# Substitutions in an antibody Fv designed against nitrogen regulatory protein P-II 1

The starting design is an antibody Fv whose heavy and light chains both meet the target, nitrogen regulatory protein P-II 1. Nothing here has been made or measured: structures and outcomes alike are computed.

Target: MKKIDAIIKPFKLDDVREALAEVGITGMTVTEVKGFGRQKGHTELYRGAEYMVDFLPKVKIEIVVPDDIVDTCVDTIIRTAQTGKIGDGKIFVFDVARVIRIRTGEEDDAAI

Starting design: VH: QVQLVQSGAEVKKPGASVKVSCKASGYTFTDYYMNWMRQAPGQGLEWMGWIDSRRGFTTYADKFQGRVTFTLDTSISTAYMELSRLRSDDTAVYYCARTSLYDSDPIGAFDIWGQGTLVTVSS VL: DVVMTQSPLSLPVTLGQPASISCRSSQSLDESGEVIELHWYLQKPGQSPQLLIYLVSNRFSGVPDRFSGSGSGTDFTLKISRVEAEDVGVYYCMQGLGDTDTFGQGTKLEIK

Co-folded model of the target and the binder:
Amino acid sequence: MKKIDAIIKPFKLDDVREALAEVGITGMTVTEVKGFGRQKGHTELYRGAEYMVDFLPKVKIEIVVPDDIVDTCVDTIIRTAQTGKIGDGKIFVFDVARVIRIRTGEEDDAAI
Amino acid sequence: QVQLVQSGAEVKKPGASVKVSCKASGYTFTDYYMNWMRQAPGQGLEWMGWIDSRRGFTTYADKFQGRVTFTLDTSISTAYMELSRLRSDDTAVYYCARTSLYDSDPIGAFDIWGQGTLVTVSS
Amino acid sequence: DVVMTQSPLSLPVTLGQPASISCRSSQSLDESGEVIELHWYLQKPGQSPQLLIYLVSNRFSGVPDRFSGSGSGTDFTLKISRVEAEDVGVYYCMQGLGDTDTFGQGTKLEIK
């Protein structure tokens, strides 16, 4: 099992959610986050006293999937979330040691 | 030296298709998106969409959705644009231009353009 | 799509005098919270477009310092401090908000 974390532009959330649903992914967790990266525009953006100006709103999507569909999910997220502009984000893929459904105690593949 | 060389001018009848090639040299082809633009005679520039040279994913401008197809041959560093069901108002010069996949200057801009390919659609 | 409106559409200028070209967007280009994707191109007679300014105010390599860009929100300006004969051509702004690119209609600069 793998956990996929995708940090994407906020306006792409609905498109990515719909595209993942089309490939069979219906469960996901979404977190509003702030990302730091290359800041462009004015000098004030990286010389200002406003530390918060260097962080930009992003959305983190988290899914846990069987190994055999990881590449399909990654490609789906890239195809749907990319704009060709800076700040398109990143995808992280993690090994998952255990998954446990809180309500039932079901584990691993039975829990997802 | 970095350059984009496009295929030669074409004359087509209404209802036909055209396929324009754009051959890249002097840089790593899979590090850039390839964009396509057109410019009707005496008119401004119009963005048609782009293709991700690494994965082959495409985005098409709404106006061309369903009529345009972008493809690649990475073995010869070449991008293709095919426009189908041609109309007389598709007469234009068609350009390819690259944009970096990476956060490197000039970010988001088209730094290298092809020489243009004139496509004439007439009865 | 974001509509880009340039003014003037025709700009006759005396050699050595300043020139100013305005570009206005139908919606704010600051909305993404990233960089402002606003670029300027020059198309000299019979040539492909060439990049002048990227991300509002950054001069591309080899572009003379008499060219400068500025603006924010919906209003952007390209300035030429002293027009030279080689500056003749059509100037285009381009926006990259979201996942589409849109050009202005162009400003033809001529020496009078």

Binder residues carry H: or L: for the heavy or light chain, and target residues have no prefix. Numbering is sequential along each chain.

The Fv sits around the target loop from Gln82 to Ile86. H:Tyr33 and H:Asp52 hydrogen-bond to Gln82, and H:Trp50 rests against Gln82 and Thr83. The light chain holds Lys85 through backbone hydrogen bonds and a salt bridge from L:Asp101. Two more salt bridges reach target helices, joining H:Arg55 to Asp75 and L:Asp99 to Lys12.

## Variant 1: H:aspartate 105 to serine, L:glutamate 37 to methionine, L:leucine 97 to arginine

With these substitutions, the binder is predicted to bind less avidly. Beforehand, H:Asp105 grazes Arg38 and Lys40, L:Glu37 lies against Lys85, and L:Leu97 has no lasting contact. The variant cannot be placed reliably, so its contacts are unknown. Removing two acids and adding a base may suit this positively charged patch poorly. The starting design stays.

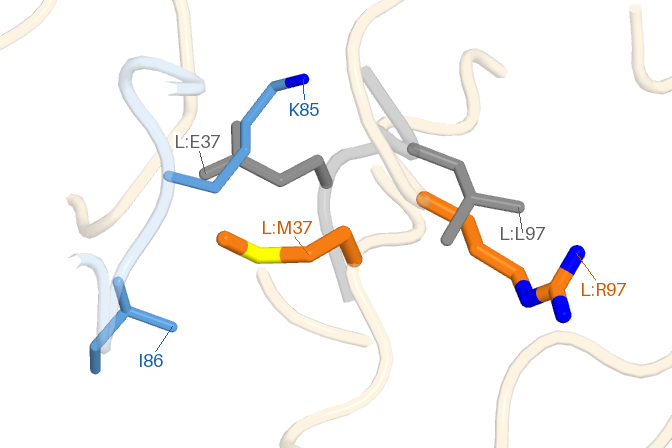
L:glutamate 37 to methionine and L:leucine 97 to arginine, with old side chains gray, new ones orange, and target Lys85 and Ile86 blue. In every panel, a dashed line is a polar contact in that particular model; some don't hold up in repeat predictions, and the text doesn't count them.

## Variant 2: H:glycine 108 to alanine

The predicted outcome for this alanine is a gain of affinity. The glycine, in CDR-H3, makes no steady contact, whereas alanine meets Ile86, plausibly giving that hydrophobic side chain a small nonpolar partner. The Fv shifts: H:Ile107 leaves Ile86, H:Trp50 reaches Gly84, H:Phe57 reaches Gln82, and H:Asp103 hydrogen-bonds to the Gly87 backbone. This becomes the best design so far.

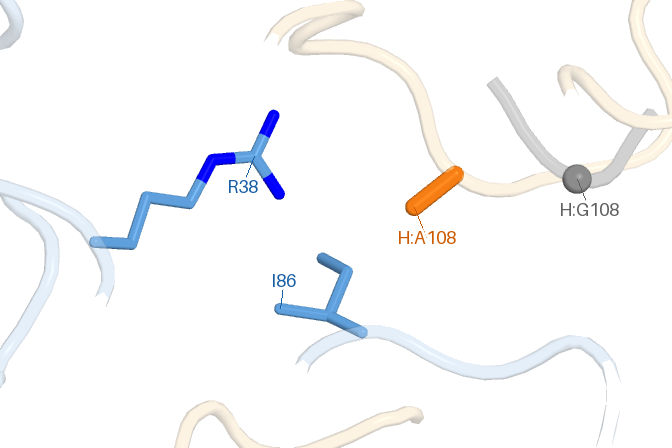
H:glycine 108 to alanine, with target Arg38 and Ile86.

## Variant 3: H:serine 100 to aspartate

Think of this aspartate as neutral for predicted binding. Neither side chain engages the target from this CDR-H3 position. Elsewhere, Ile86 trades H:Asp103 for H:Pro106 and L:Val35, and the Gly87 hydrogen bond disappears. The substitution is set aside.

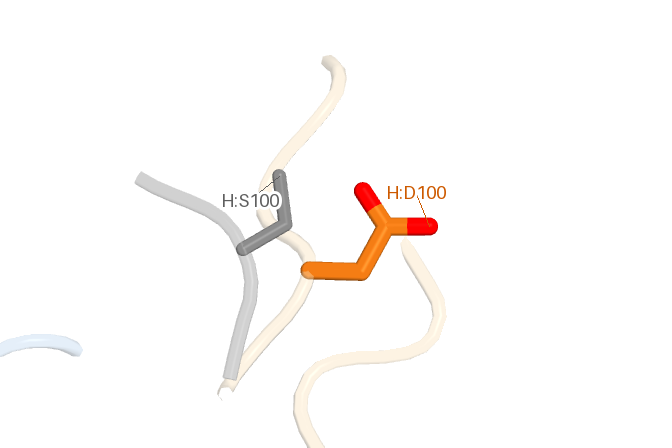
H:serine 100 to aspartate, with no target residue near enough to draw.

## Variant 4: H:tryptophan 50 to glutamine, H:tyrosine 102 to leucine, H:serine 104 to threonine

Here is the call for this trio: computed binding is about flat. In CDR-H2, glutamine gives up the tryptophan ring's packing across Gln82, Thr83 and Gly84 but preserves its hydrogen bond to the Thr83 backbone, suggesting that the ring is dispensable. H:Leu102, like the tyrosine, finds no regular partner, and H:Thr104 gains only a glancing contact with Arg38. The best design so far is unchanged.

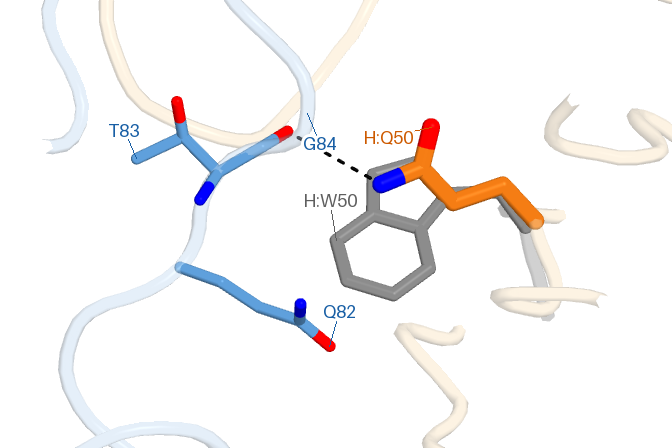
H:tryptophan 50 to glutamine, with target Gln82, Thr83 and Gly84.

## Variant 5: H:tryptophan 50 to glutamine, L:leucine 29 to serine, L:aspartate 101 to asparagine

What this combination does is boost predicted binding greatly. H:Gln50 again keeps the Thr83 hydrogen bond. Neither L:Leu29 nor its replacement engages the target, and uncharged L:Asn101 merely brushes Lys85, where aspartate formed a salt bridge. The Fv repositions, bringing L:Val35 and L:Glu37 onto Ile86 as H:Asp103 leaves it.

The new seating may outweigh the lost salt bridge, but no single substitution can take the credit. All three are carried forward.

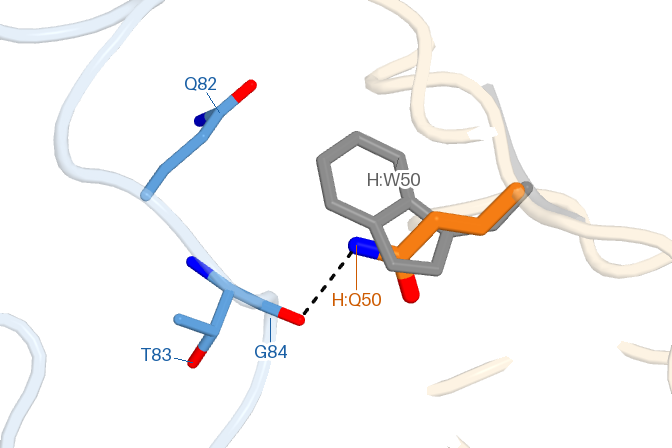
H:tryptophan 50 to glutamine, beside target Gln82, Thr83 and Gly84.

## Variant 6: H:aspartate 52 to threonine, L:leucine 55 to serine, L:aspartate 99 to serine, L:threonine 100 to valine

Against this target, the set is predicted to be strongly unfavorable. Each original residue has a partner: H:Asp52 hydrogen-bonds to Gln82, L:Leu55 leans on Ile86, L:Asp99 pairs with Lys12, and the L:Thr100 backbone bonds to Lys85. No dependable arrangement emerges for the variant. Losing a charge pair and hydrophobic cover is a plausible cause, though the four effects cannot be separated. None is kept.

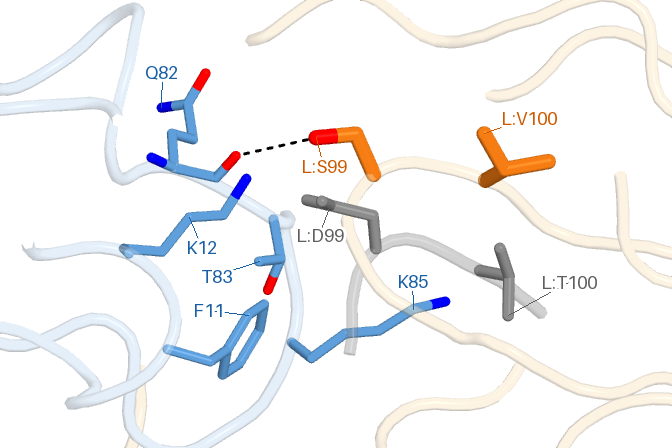
L:aspartate 99 to serine and L:threonine 100 to valine, with target Phe11, Lys12, Gln82, Thr83 and Lys85.

## Variant 7: H:serine 104 to threonine

With threonine here, the binder is expected to bind much as before. The substitution keeps a hydroxyl and adds a methyl group, but neither residue holds a contact with the target. Serine stays.

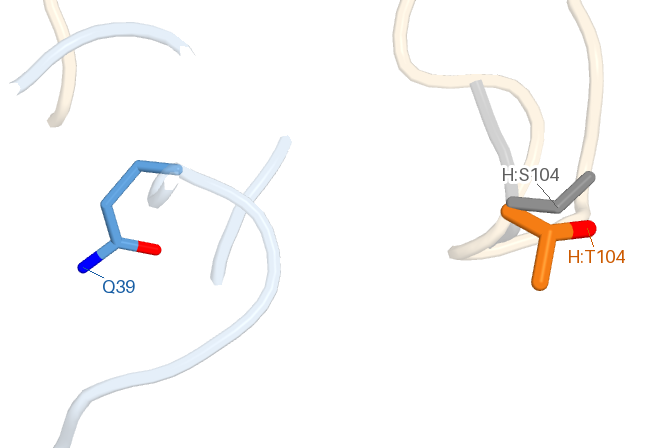
H:serine 104 to threonine, with target Gln39.

## Variant 8: H:tyrosine 102 to leucine

The predicted outcome for this leucine is essentially no change in affinity. The aromatic ring has no persistent target contact to lose, and leucine creates none. The best design so far stands.

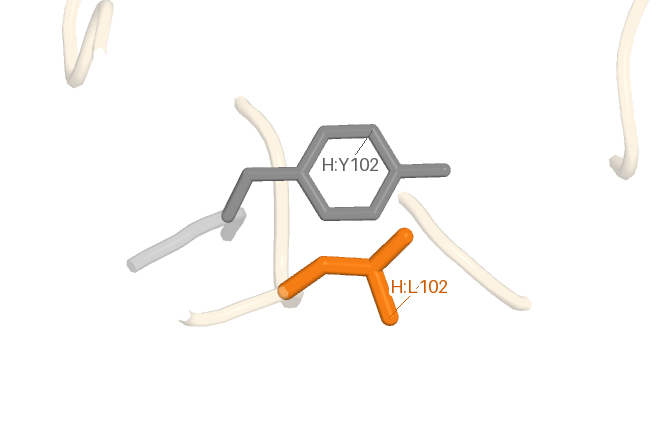
H:tyrosine 102 to leucine, with no target residue within drawing distance.

## Variant 9: H:alanine 108 to methionine, L:glutamate 37 to tryptophan, L:asparagine 58 to tryptophan

Think of these substitutions as a large downgrade to modelled binding. H:Met108 still touches Ile86. L:Trp37 still lies against Lys85 and Ile86 but lacks the glutamate's hydrogen bond to the Ile86 backbone. L:Trp58 reaches Leu45, where asparagine only skimmed Lys40.

The Fv moves, separating L:Leu55 from Ile86 and breaking a salt bridge between L:Glu34 and Lys9. The added bulk may crowd the site around Ile86. The variant is dropped.

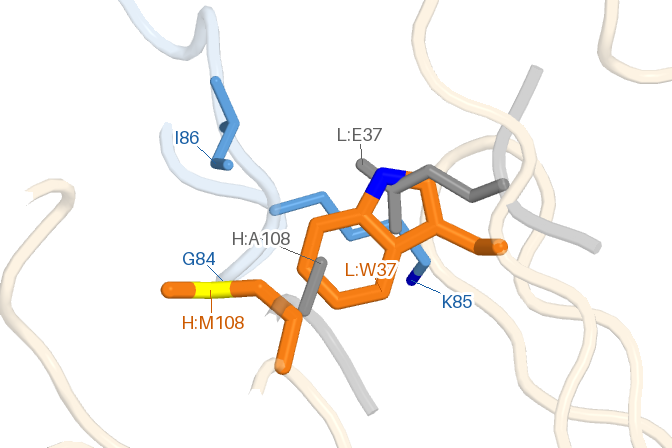
L:glutamate 37 to tryptophan and H:alanine 108 to methionine, with target Gly84, Lys85 and Ile86.

## Variant 10: L:glutamate 31 to aspartate

The call for this shorter acid is that predicted binding stays level. The CDR-L1 position keeps its charge and has no stable target partner in either form. L:Leu55 gains a contact with Lys40, to no evident benefit. Glutamate is retained.

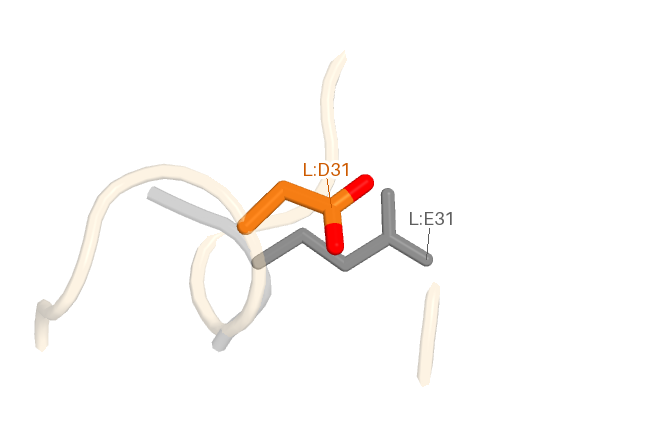
L:glutamate 31 to aspartate, with no target residue close enough to show.

## Variant 11: H:serine 100 to aspartate, H:leucine 101 to methionine, H:tyrosine 102 to leucine, H:serine 104 to threonine

What these CDR-H3 substitutions do is raise predicted binding. None of the old residues steadily contacts the target, and among the new ones only H:Thr104 grazes it, at Arg38. Their neighbor H:Asp103, however, gains a salt bridge to Lys90, suggesting an indirect effect through loop shape.

Three of the substitutions are neutral singly, and the methionine is never tried alone, so the gain could come from it or from the combination. All four enter the best design so far.

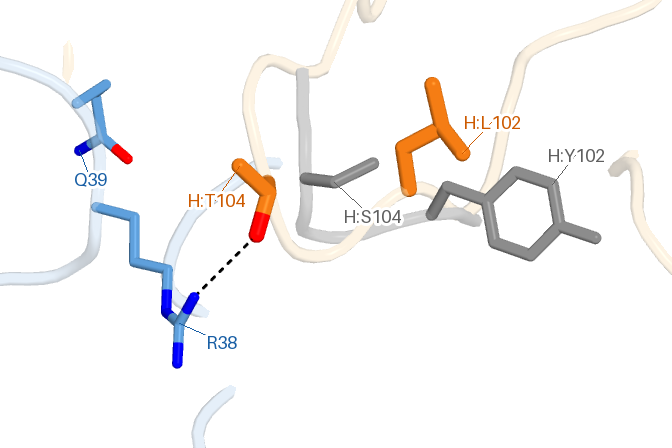
H:serine 104 to threonine and H:tyrosine 102 to leucine, with target Arg38 and Gln39.

## Variant 12: L:valine 35 to tryptophan

Against this target, the tryptophan has no appreciable effect on computed binding. Valine, in CDR-L1, touches only Ile86, while the large ring also reaches Gln39, Gly41, Met52, Asp54 and Leu56. The contacts do not explain why this wider footprint brings no gain. Valine stays.

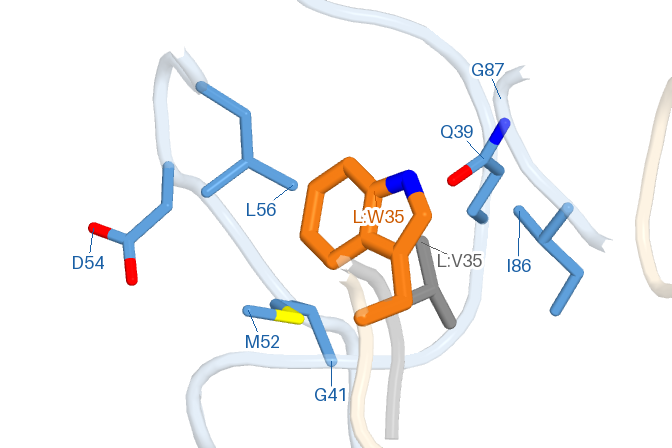
L:valine 35 to tryptophan, with target residues including Gln39, Met52, Leu56 and Ile86.

## Variant 13: H:arginine 55 to tyrosine, H:phenylalanine 57 to tyrosine, L:glycine 98 to aspartate, L:asparagine 101 to serine

With these four substitutions, the binder is expected to hold the target less tightly. H:Tyr55 keeps the contact with Ile78 but cannot replace arginine's salt bridge to Asp75. L:Asp98 meets Phe11 and loses glycine's backbone hydrogen bond to Lys85. Like their predecessors, H:Tyr57 rests on Ile78 and Arg79 and L:Ser101 brushes Lys85. The two lost polar interactions are the likeliest cause, though neither is isolated. The set is discarded.

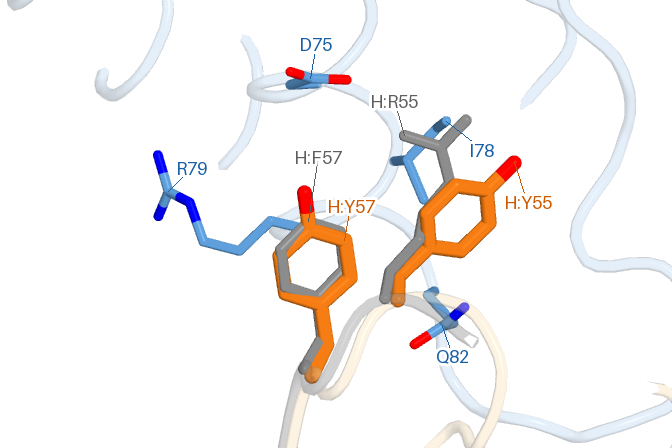
H:phenylalanine 57 to tyrosine and H:arginine 55 to tyrosine, with target Asp75, Ile78, Arg79 and Gln82.

## Variant 14: H:tyrosine 33 to asparagine, H:alanine 108 to isoleucine, L:glycine 33 to methionine, L:leucine 97 to tyrosine

The predicted outcome for this group is a large loss of affinity. In CDR-H1, the shorter H:Asn33 loses tyrosine's hydrogen bond to Gln82 and scarcely reaches Gly84. H:Ile108 still meets Ile86, while L:Met33 and L:Tyr97 remain marginal, near Leu56 and Lys85 respectively.

The Fv shifts, losing its links to Thr83 and Lys90, and L:Glu34 exchanges Lys9 for Lys58. The missing ring, the extra bulk beside Ile86, or both may unseat it. These substitutions are not adopted.

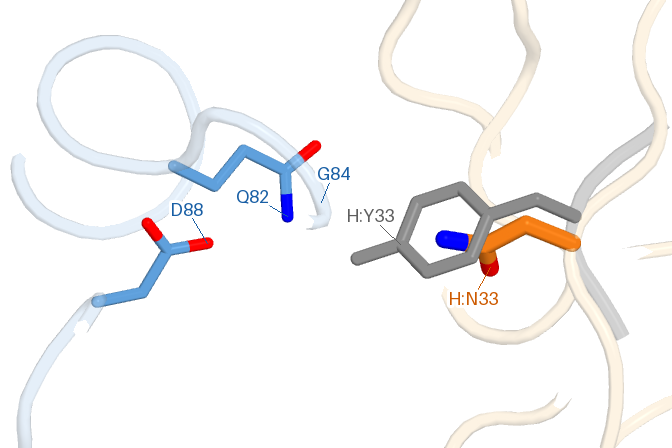
H:tyrosine 33 to asparagine, with target Gln82, Gly84 and Asp88.

## The resulting design and what the target wants

The overall best design is variant 11, which inherits the substitutions of variants 2 and 5 and is predicted to bind far better than the start, with a confidently modelled interface.

Final design: VH: QVQLVQSGAEVKKPGASVKVSCKASGYTFTDYYMNWMRQAPGQGLEWMGQIDSRRGFTTYADKFQGRVTFTLDTSISTAYMELSRLRSDDTAVYYCARTDMLDTDPIAAFDIWGQGTLVTVSS VL: DVVMTQSPLSLPVTLGQPASISCRSSQSSDESGEVIELHWYLQKPGQSPQLLIYLVSNRFSGVPDRFSGSGSGTDFTLKISRVEAEDVGVYYCMQGLGDTNTFGQGTKLEIK

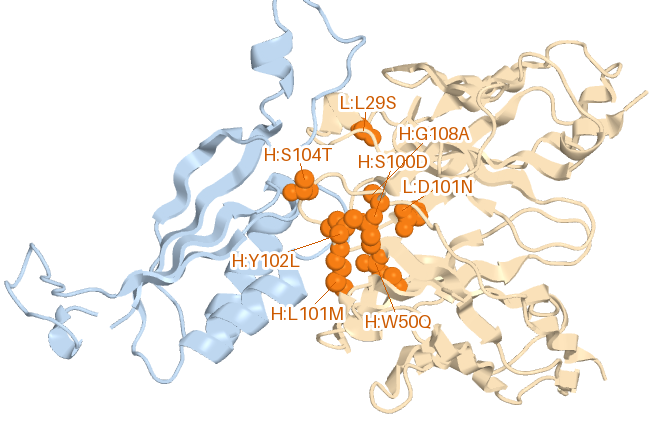
The final complex, with the target pale blue, the binder pale orange, and side chains that differ from the start as orange spheres.

The predictions favor a close fit around the target loop from Gln82 to Ile86. Its polar end takes hydrogen bonds from H:Tyr33, H:Asp52 and H:Gln50. Lys85 is held by the backbones of L:Gly98 and L:Thr100 and appears not to need a salt bridge. Ile86 suits modest nonpolar side chains, namely H:Ala108, H:Pro106, L:Val35 and L:Leu55, with L:Glu37 bonding to its backbone. Around this core, the favored design matches charges: H:Arg55 with Asp75, H:Asp103 with Lys90, L:Glu34 with Lys9, and L:Asp99 with Lys12.

The cautions are less certain because they come from combined substitutions. The predictions disfavor adding positive charge near the target's basic residues, stripping away the partners of Gln82, Asp75 and Lys12, and replacing H:Ala108 or L:Glu37 with bulkier side chains.